Antibody edits at the surface of a core-binding domain

The target is a core-binding (CB) domain-containing protein from Pseudomonadota: METNTTSAPPKKRLDQVRDKIRFKHYGLSTEDTDVSWIKQFILFNAKRHPTKMGAAEVERFLTYLATERHVSSSTQNQALSAILFLYRDVLAVQWPWLDGMVELRRSSAV

The starting binder is an antibody Fv: VH: EVQLVQSGAEVKKPGESLKISCKGSGYTFTDYYIGWVRQMPGKGLEWMGMIGADFNTKYYSEKFKVQVTISADKSISTAYLQWSSLKASDTAMYYCARDIDEDGPGYEYWGQGTLVTVSS VL: DIVMTQTPLSLSVTPGQPASISCRSSQSLSLSLGWRPLHWYLQKPGQSPQLLIYEVSNRASGVPDRFSGSGSGTDFTLKISRVEAEDVGVYYCMQDVTSVATFGQGTKVEIK

The predicted pose of the binder on its target:
Amino acid sequence: METNTTSAPPKKRLDQVRDKIRFKHYGLSTEDTDVSWIKQFILFNAKRHPTKMGAAEVERFLTYLATERHVSSSTQNQALSAILFLYRDVLAVQWPWLDGMVELRRSSAV
Amino acid sequence: EVQLVQSGAEVKKPGESLKISCKGSGYTFTDYYIGWVRQMPGKGLEWMGMIGADFNTKYYSEKFKVQVTISADKSISTAYLQWSSLKASDTAMYYCARDIDEDGPGYEYWGQGTLVTVSS
Amino acid sequence: DIVMTQTPLSLSVTPGQPASISCRSSQSLSLSLGWRPLHWYLQKPGQSPQLLIYEVSNRASGVPDRFSGSGSGTDFTLKISRVEAEDVGVYYCMQDVTSVATFGQGTKVEIK
């Protein structure tokens, strides 16, 4: 049955992620940057749901950024921070591999 | 208008190589994954793999990952499916398909299919 | 790979009568964030597949409202409220929970 609205499409997977990020950010200045990195990470991994991804997916994405996009280590750390925010704050999970990713960020900073 | 146009039918012998193509038009090719689907005569659909052209990221069904190579040339908006050595069991219709949109699920647009016949 | 099992594999329906096709996955397809990675396709005789339903219950553009989808977890259903002659073909469910999609084996729908 058609609704009374113009043919608005159903909410896309990445828009659902964006809405959750905006809810958790409460208007923080880094919101758009985090959304962009998280969307790229998900798209890089064939739109796979973040709960079906782990350390290997994150490492491949960061390697792609370094080797194919030639981003600086500072930019890689921005991407990793956005991904960690996705898991720890948006999805609210405490998976062991996330602690290893925090160590990776710290070790690459110097 | 979004279109996926596949290369024409092929008749090959076992052991020969083959590369078939899927050219996308009417959209920004690099924003989408292109999937490949096999349909053997009288059988159902089998997902083979997909490629994201911007990232050059490739994903394969376990069954097909050593049998075929998926690639893309983003300068001409074309995805490819390739065999180094065809077998008679590769006789099938092969479809390419594109996602609903750049971040949506499923396959909304399909190519017309490429019939590959492999016989002695 | 997640195995998708359809029942029945063949269905013969009197025009105007309802039809129902079941799709069962070997693993739960439940995901957070509202993602529902189950889709339905129709392949009419001699044609490429076409998308009918995406994300369990959303009709693709141009698909009549006599088609509806439902389900969760491992059990999903496609319903046709009144089968018409143009609905003949093979129906497939597909999951894309991971980077490896899989189709069900198909349900052939015929008019009797």

The site spans the target's loop residues P10, K12 to L14 and N45 to H49, along with helical residues including K39, L43, F44, K52, Y64 and R69. Binder residues are labelled heavy-chain or light-chain, and all others belong to the target. Numbering runs sequentially along each chain shown.

Every structure and outcome here is computed, and none has been checked by experiment. Each design is made from, and compared with, the best so far, called the reference.

Q: Does W to F at light-chain position 35 give a worse binder than the starting reference?

A: Yes, predicted binding is far worse. Light-chain W35, in CDR-L1, hydrogen-bonds to the backbone of R13 and lies against R13, V17 and K47 through P50. Phenylalanine is smaller and lacks the ring NH, which may be why this design cannot be placed reliably on the target.

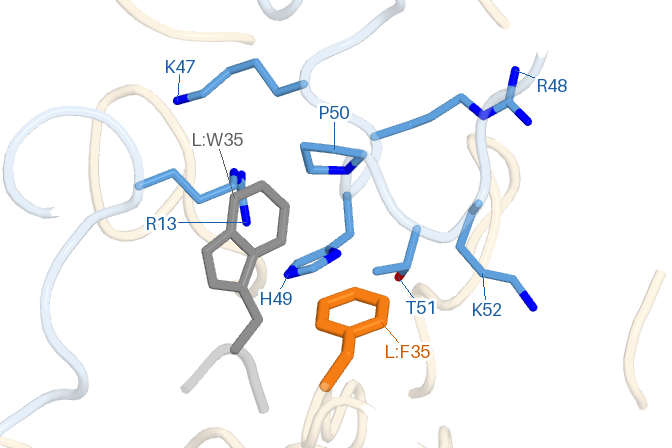
W to F at light-chain position 35, with the old side chain gray, the new one orange, and target residues including R13 and H49 blue. Only one of the repeated predictions is pictured each time, with dashes for its possible hydrogen bonds; the discussion ignores those that don't recur across predictions.

Q: With W to S at light-chain position 35, does the binder become less sticky?

A: Yes, it is predicted to be much less sticky. No dependable binding arrangement emerges. Serine can form hydrogen bonds, but it is probably too short to span the space between R13 and H49.

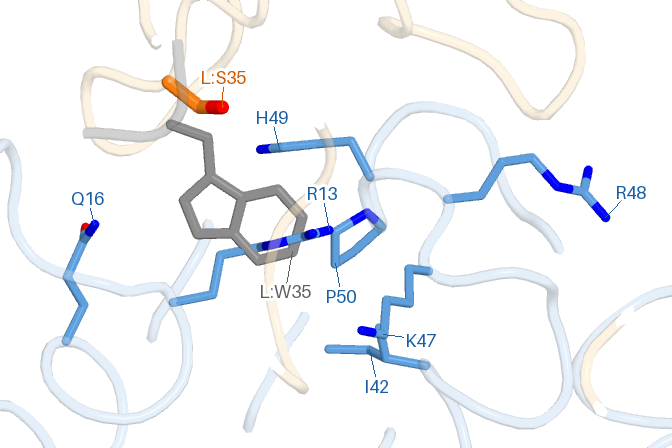
W to S at light-chain position 35, beside target R13, I42, H49 and P50.

Q: Do P to L at light-chain position 37 and D to S at light-chain position 96 together help or harm binding?

A: They harm predicted binding severely. In the reference, light-chain P37 in CDR-L1 just grazes R13, while light-chain D96 in CDR-L3 forms a salt bridge with it. The edited complex is too uncertain to read. Lost loop rigidity, lost charge or both could be responsible.

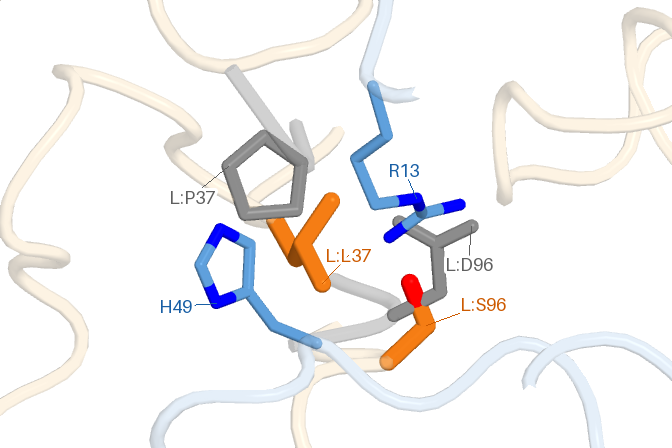
P to L at light-chain position 37 and D to S at light-chain position 96, with target R13 and H49.

Q: We need a binder at least as good as the reference. Does F to P at heavy-chain position 55 clear that bar?

A: No, its predicted binding falls short. Heavy-chain F55, in CDR-H2, rests on a hydrophobic patch formed by L43, F44 and Y64. Proline probably cannot cover that patch and may distort the loop, though there is no trustworthy pose to show it.

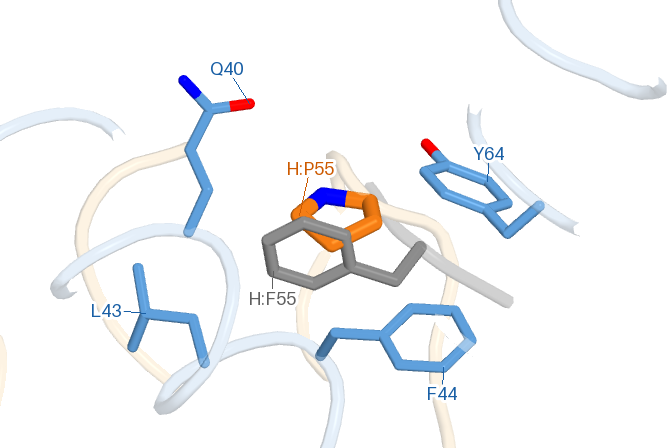
F to P at heavy-chain position 55, with target Q40, L43, F44 and Y64.

Q: Suppose we introduce S to G at light-chain position 99. What happens to binding?

A: It is predicted to improve, and this design becomes the reference. The serine's hydrogen bond to R48 disappears, and glycine only brushes A46 and R48. However, the backbone of neighbouring light-chain T98 now bonds to R48, while light-chain L31 loses contact with K52. Glycine's flexibility may let CDR-L3 settle more comfortably against the arginine.

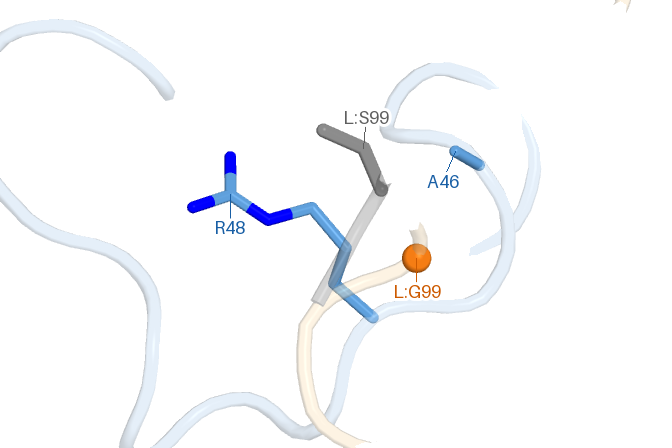
S to G at light-chain position 99, near target A46 and R48.

Q: Would we regret ordering P to T at heavy-chain position 105 together with T to D at light-chain position 98?

A: No, predicted binding improves, and both edits join the reference. In CDR-H3, threonine keeps proline's packing against R13 and adds a hydrogen bond to it. In CDR-L3, aspartate replaces the backbone bond to R48 with a salt bridge and also touches K52. Among other shifts, heavy-chain E102 gains a salt bridge to K39 and light-chain D96 loses its bridge to R13. Both new side chains suit basic partners, but their contributions cannot be separated here.

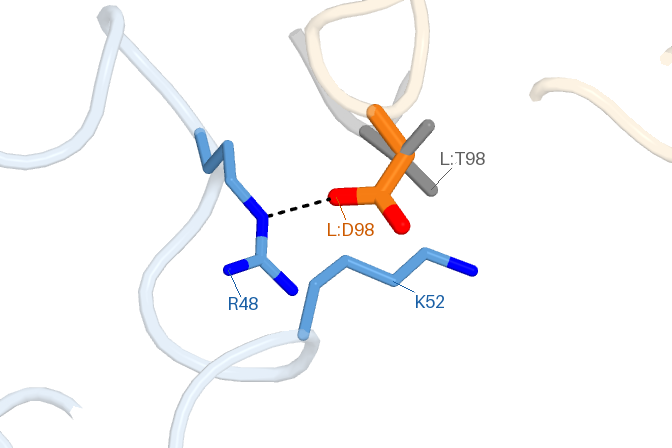
T to D at light-chain position 98, with target R48 and K52.

Q: Is the binder worse than the reference after L to I at light-chain position 31?

A: Yes, it is predicted to be far worse. Either side chain lies against H49 from CDR-L1, so the local contacts do not explain the drop. Elsewhere, light-chain W35 leaves I42, heavy-chain Y59 and T105 lose hydrogen bonds to R48 and R13 respectively, and heavy-chain D103 engages R13. Branching closer to the backbone may disturb the wider fit.

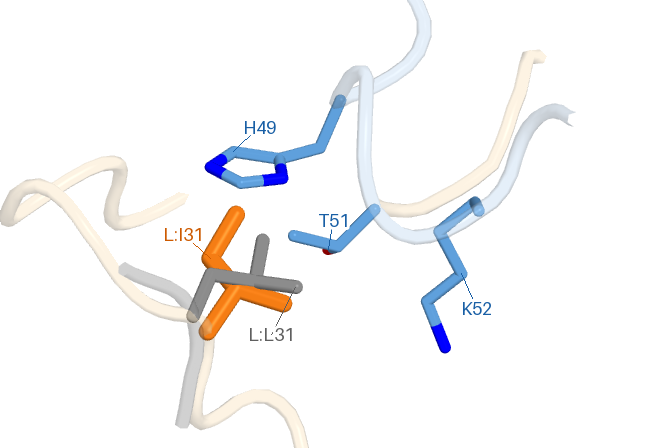
L to I at light-chain position 31, beside target H49, T51 and K52.

Q: Does W to F at light-chain position 35 make the present reference less sticky?

A: Yes, much less sticky in the prediction, as it does in the starting design. This time the contacts can be read: phenylalanine still touches R13 and H49, but gives up I42, R48, P50 and the hydrogen bond to the R13 backbone. R13 also trades its bonds with heavy-chain T105 and light-chain E55 for heavy-chain D103. Tryptophan's breadth and ring NH both plausibly matter.

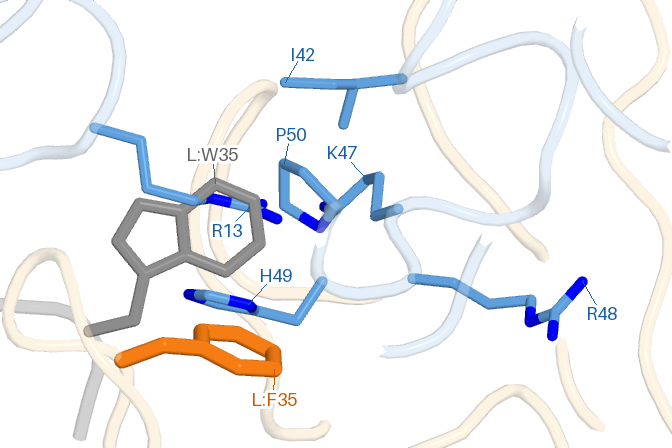
W to F at light-chain position 35, among target R13, I42 and K47 through P50.

Q: Plainly, do L to D at light-chain position 31 and D to P at light-chain position 98 help or harm?

A: They do great harm to predicted binding, and the binder's placement becomes uncertain. The first puts a charge where leucine meets H49. The second removes the acid that pairs with R48 and constrains the CDR-L3 backbone. Either could account for the loss.

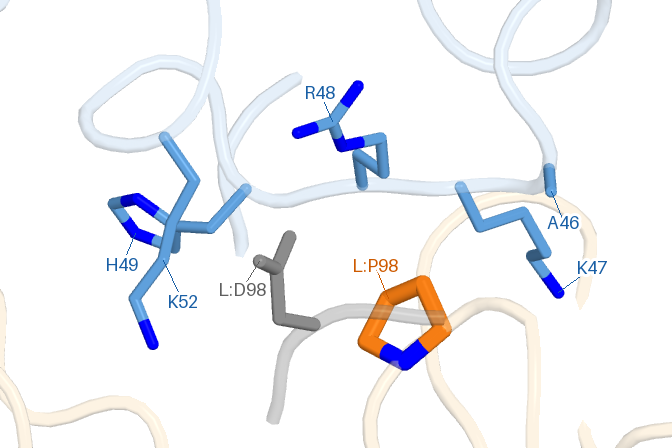
D to P at light-chain position 98, near target R48, H49 and K52.

Q: Does G to Y at heavy-chain position 52 at least match the reference?

A: Yes, it surpasses it in predicted binding and becomes the new reference. Glycine has no lasting contact with the target, whereas tyrosine reaches from CDR-H2 to L43. Nearby, heavy-chain F55 gains contact with R69, and heavy-chain Y59 leaves R48 for N45, taking over from heavy-chain T57 in bonding to the F44 backbone. The ring probably fills unused space over the hydrophobic patch.

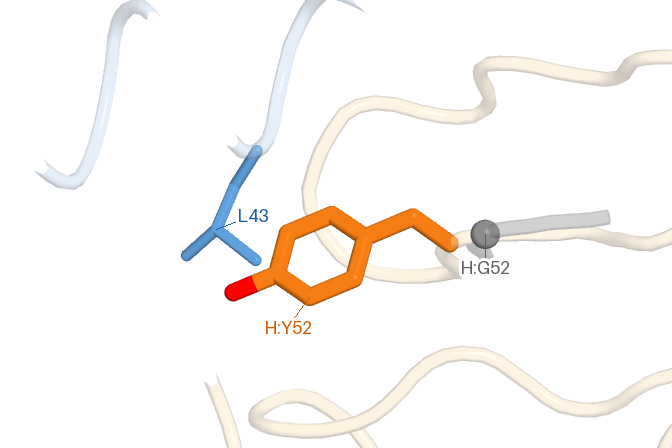
G to Y at heavy-chain position 52, with target L43.

Q: Suppose we make D to S at light-chain position 98. What becomes of binding?

A: Little change is predicted, and the reference keeps its aspartate. The salt bridge to R48 goes, leaving serine only faintly in touch with R48 and K52. However attractive that charge pair looks, it seems to add little here, perhaps because water competes for both partners.

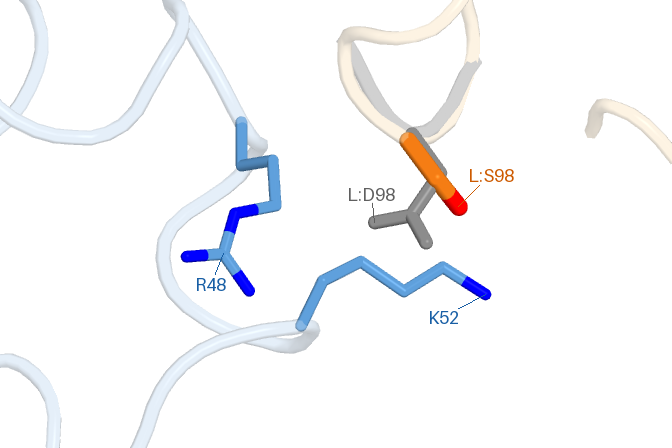
D to S at light-chain position 98, beside target R48 and K52.

Q: Is F to E at heavy-chain position 55, with L to H at light-chain position 31, an order we would regret?

A: Probably, since predicted binding is far worse. In the reference, the phenylalanine covers Q40, L43, F44, Y64 and R69, and the leucine meets H49. Glutamate might suit R69 but seems a poor match for the hydrophobic residues, and histidine changes both shape and polarity. With paired edits and no reliable structure, neither can be singled out.

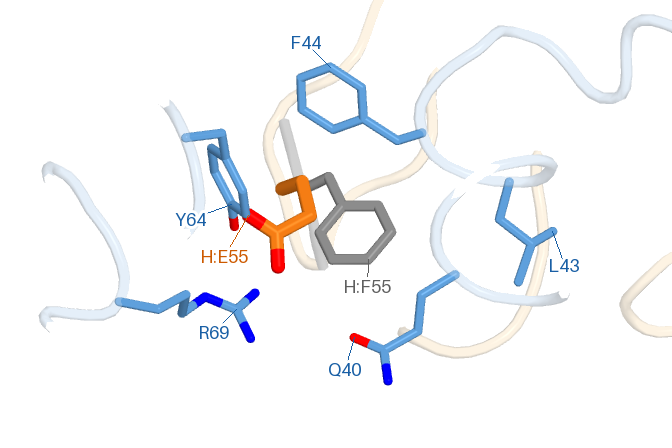
F to E at heavy-chain position 55, laid onto the reference's pose, with target Q40, L43, F44, Y64 and R69.

Q: Does Y to F at heavy-chain position 59 leave a worse binder than the reference?

A: No, predicted binding is about the same, and the reference stands. Removing the hydroxyl costs this CDR-H2 residue its hydrogen bond to the F44 backbone, but the ring stays against N45 and A46, and light-chain D98 picks up contact with K52. The hydroxyl appears dispensable.

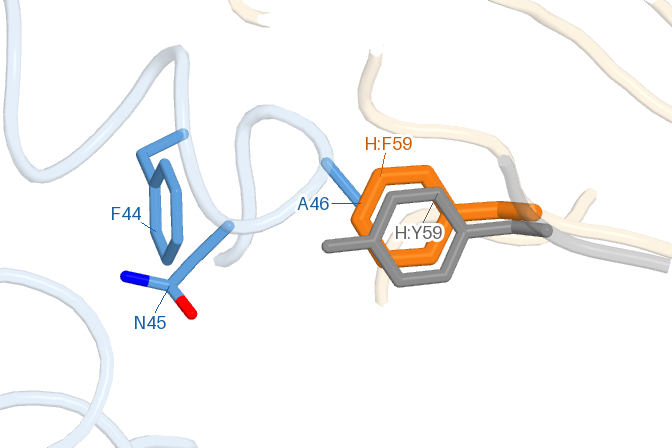
Y to F at heavy-chain position 59, with target F44, N45 and A46.

Q: With Y to G at heavy-chain position 33 and T to P at heavy-chain position 105, does the binder lose stickiness?

A: Yes, the predicted loss is large. Heavy-chain Y33, in CDR-H1, bonds to the backbones of L43 and A46 and nestles against both and K47, whereas glycine holds no steady contact. Proline still touches R13 but loses threonine's hydrogen bond to it and its contact with K47. Heavy-chain D54 also lets go of R69. The missing tyrosine is a plausible cause, though it is not tested alone.

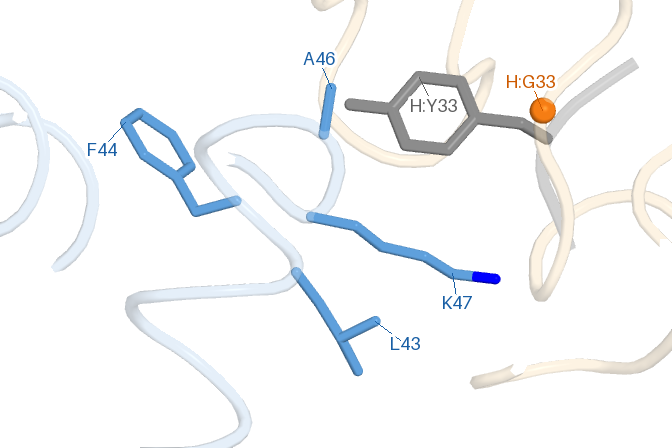
Y to G at heavy-chain position 33, near target L43, F44, A46 and K47.

The best design overall carries G to Y at heavy-chain position 52, P to T at heavy-chain position 105, T to D at light-chain position 98 and S to G at light-chain position 99. Its interface is modelled with confidence, and it is predicted to bind far better than the start.

Its sequence is: VH: EVQLVQSGAEVKKPGESLKISCKGSGYTFTDYYIGWVRQMPGKGLEWMGMIYADFNTKYYSEKFKVQVTISADKSISTAYLQWSSLKASDTAMYYCARDIDEDGTGYEYWGQGTLVTVSS VL: DIVMTQTPLSLSVTPGQPASISCRSSQSLSLSLGWRPLHWYLQKPGQSPQLLIYEVSNRASGVPDRFSGSGSGTDFTLKISRVEAEDVGVYYCMQDVDGVATFGQGTKVEIK

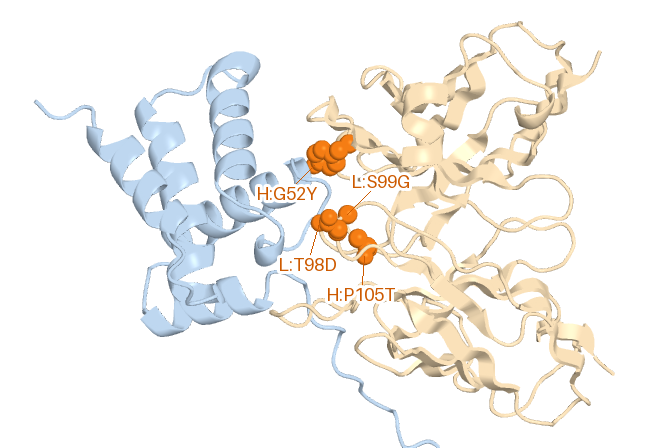
The whole final complex, with the target pale blue, the binder pale orange and side chains that differ from the start as orange spheres.

What, then, does this target want? Around R13 and H49, the predictions favor tryptophan at light-chain position 35 and leucine at light-chain position 31. Along L43 to A46, they favor aromatic rings: tyrosine at heavy-chain position 52, phenylalanine at heavy-chain position 55, either at heavy-chain position 59, and probably tyrosine at heavy-chain position 33.

Beside R48, they favor glycine at light-chain position 99, with aspartate or serine at light-chain position 98. Threonine at heavy-chain position 105 offers R13 a hydrogen bond, though its support comes only from paired edits. Acidic heavy-chain D99, D101 and E102 meet K47, K12 and K39 in the model, but no design tests them.

The predictions argue against shrinking light-chain W35, putting proline at heavy-chain position 55, or assuming that a similar side chain is a safe one. Here even leucine to isoleucine can be costly, while a salt bridge or hydrogen bond can sometimes go with little predicted effect.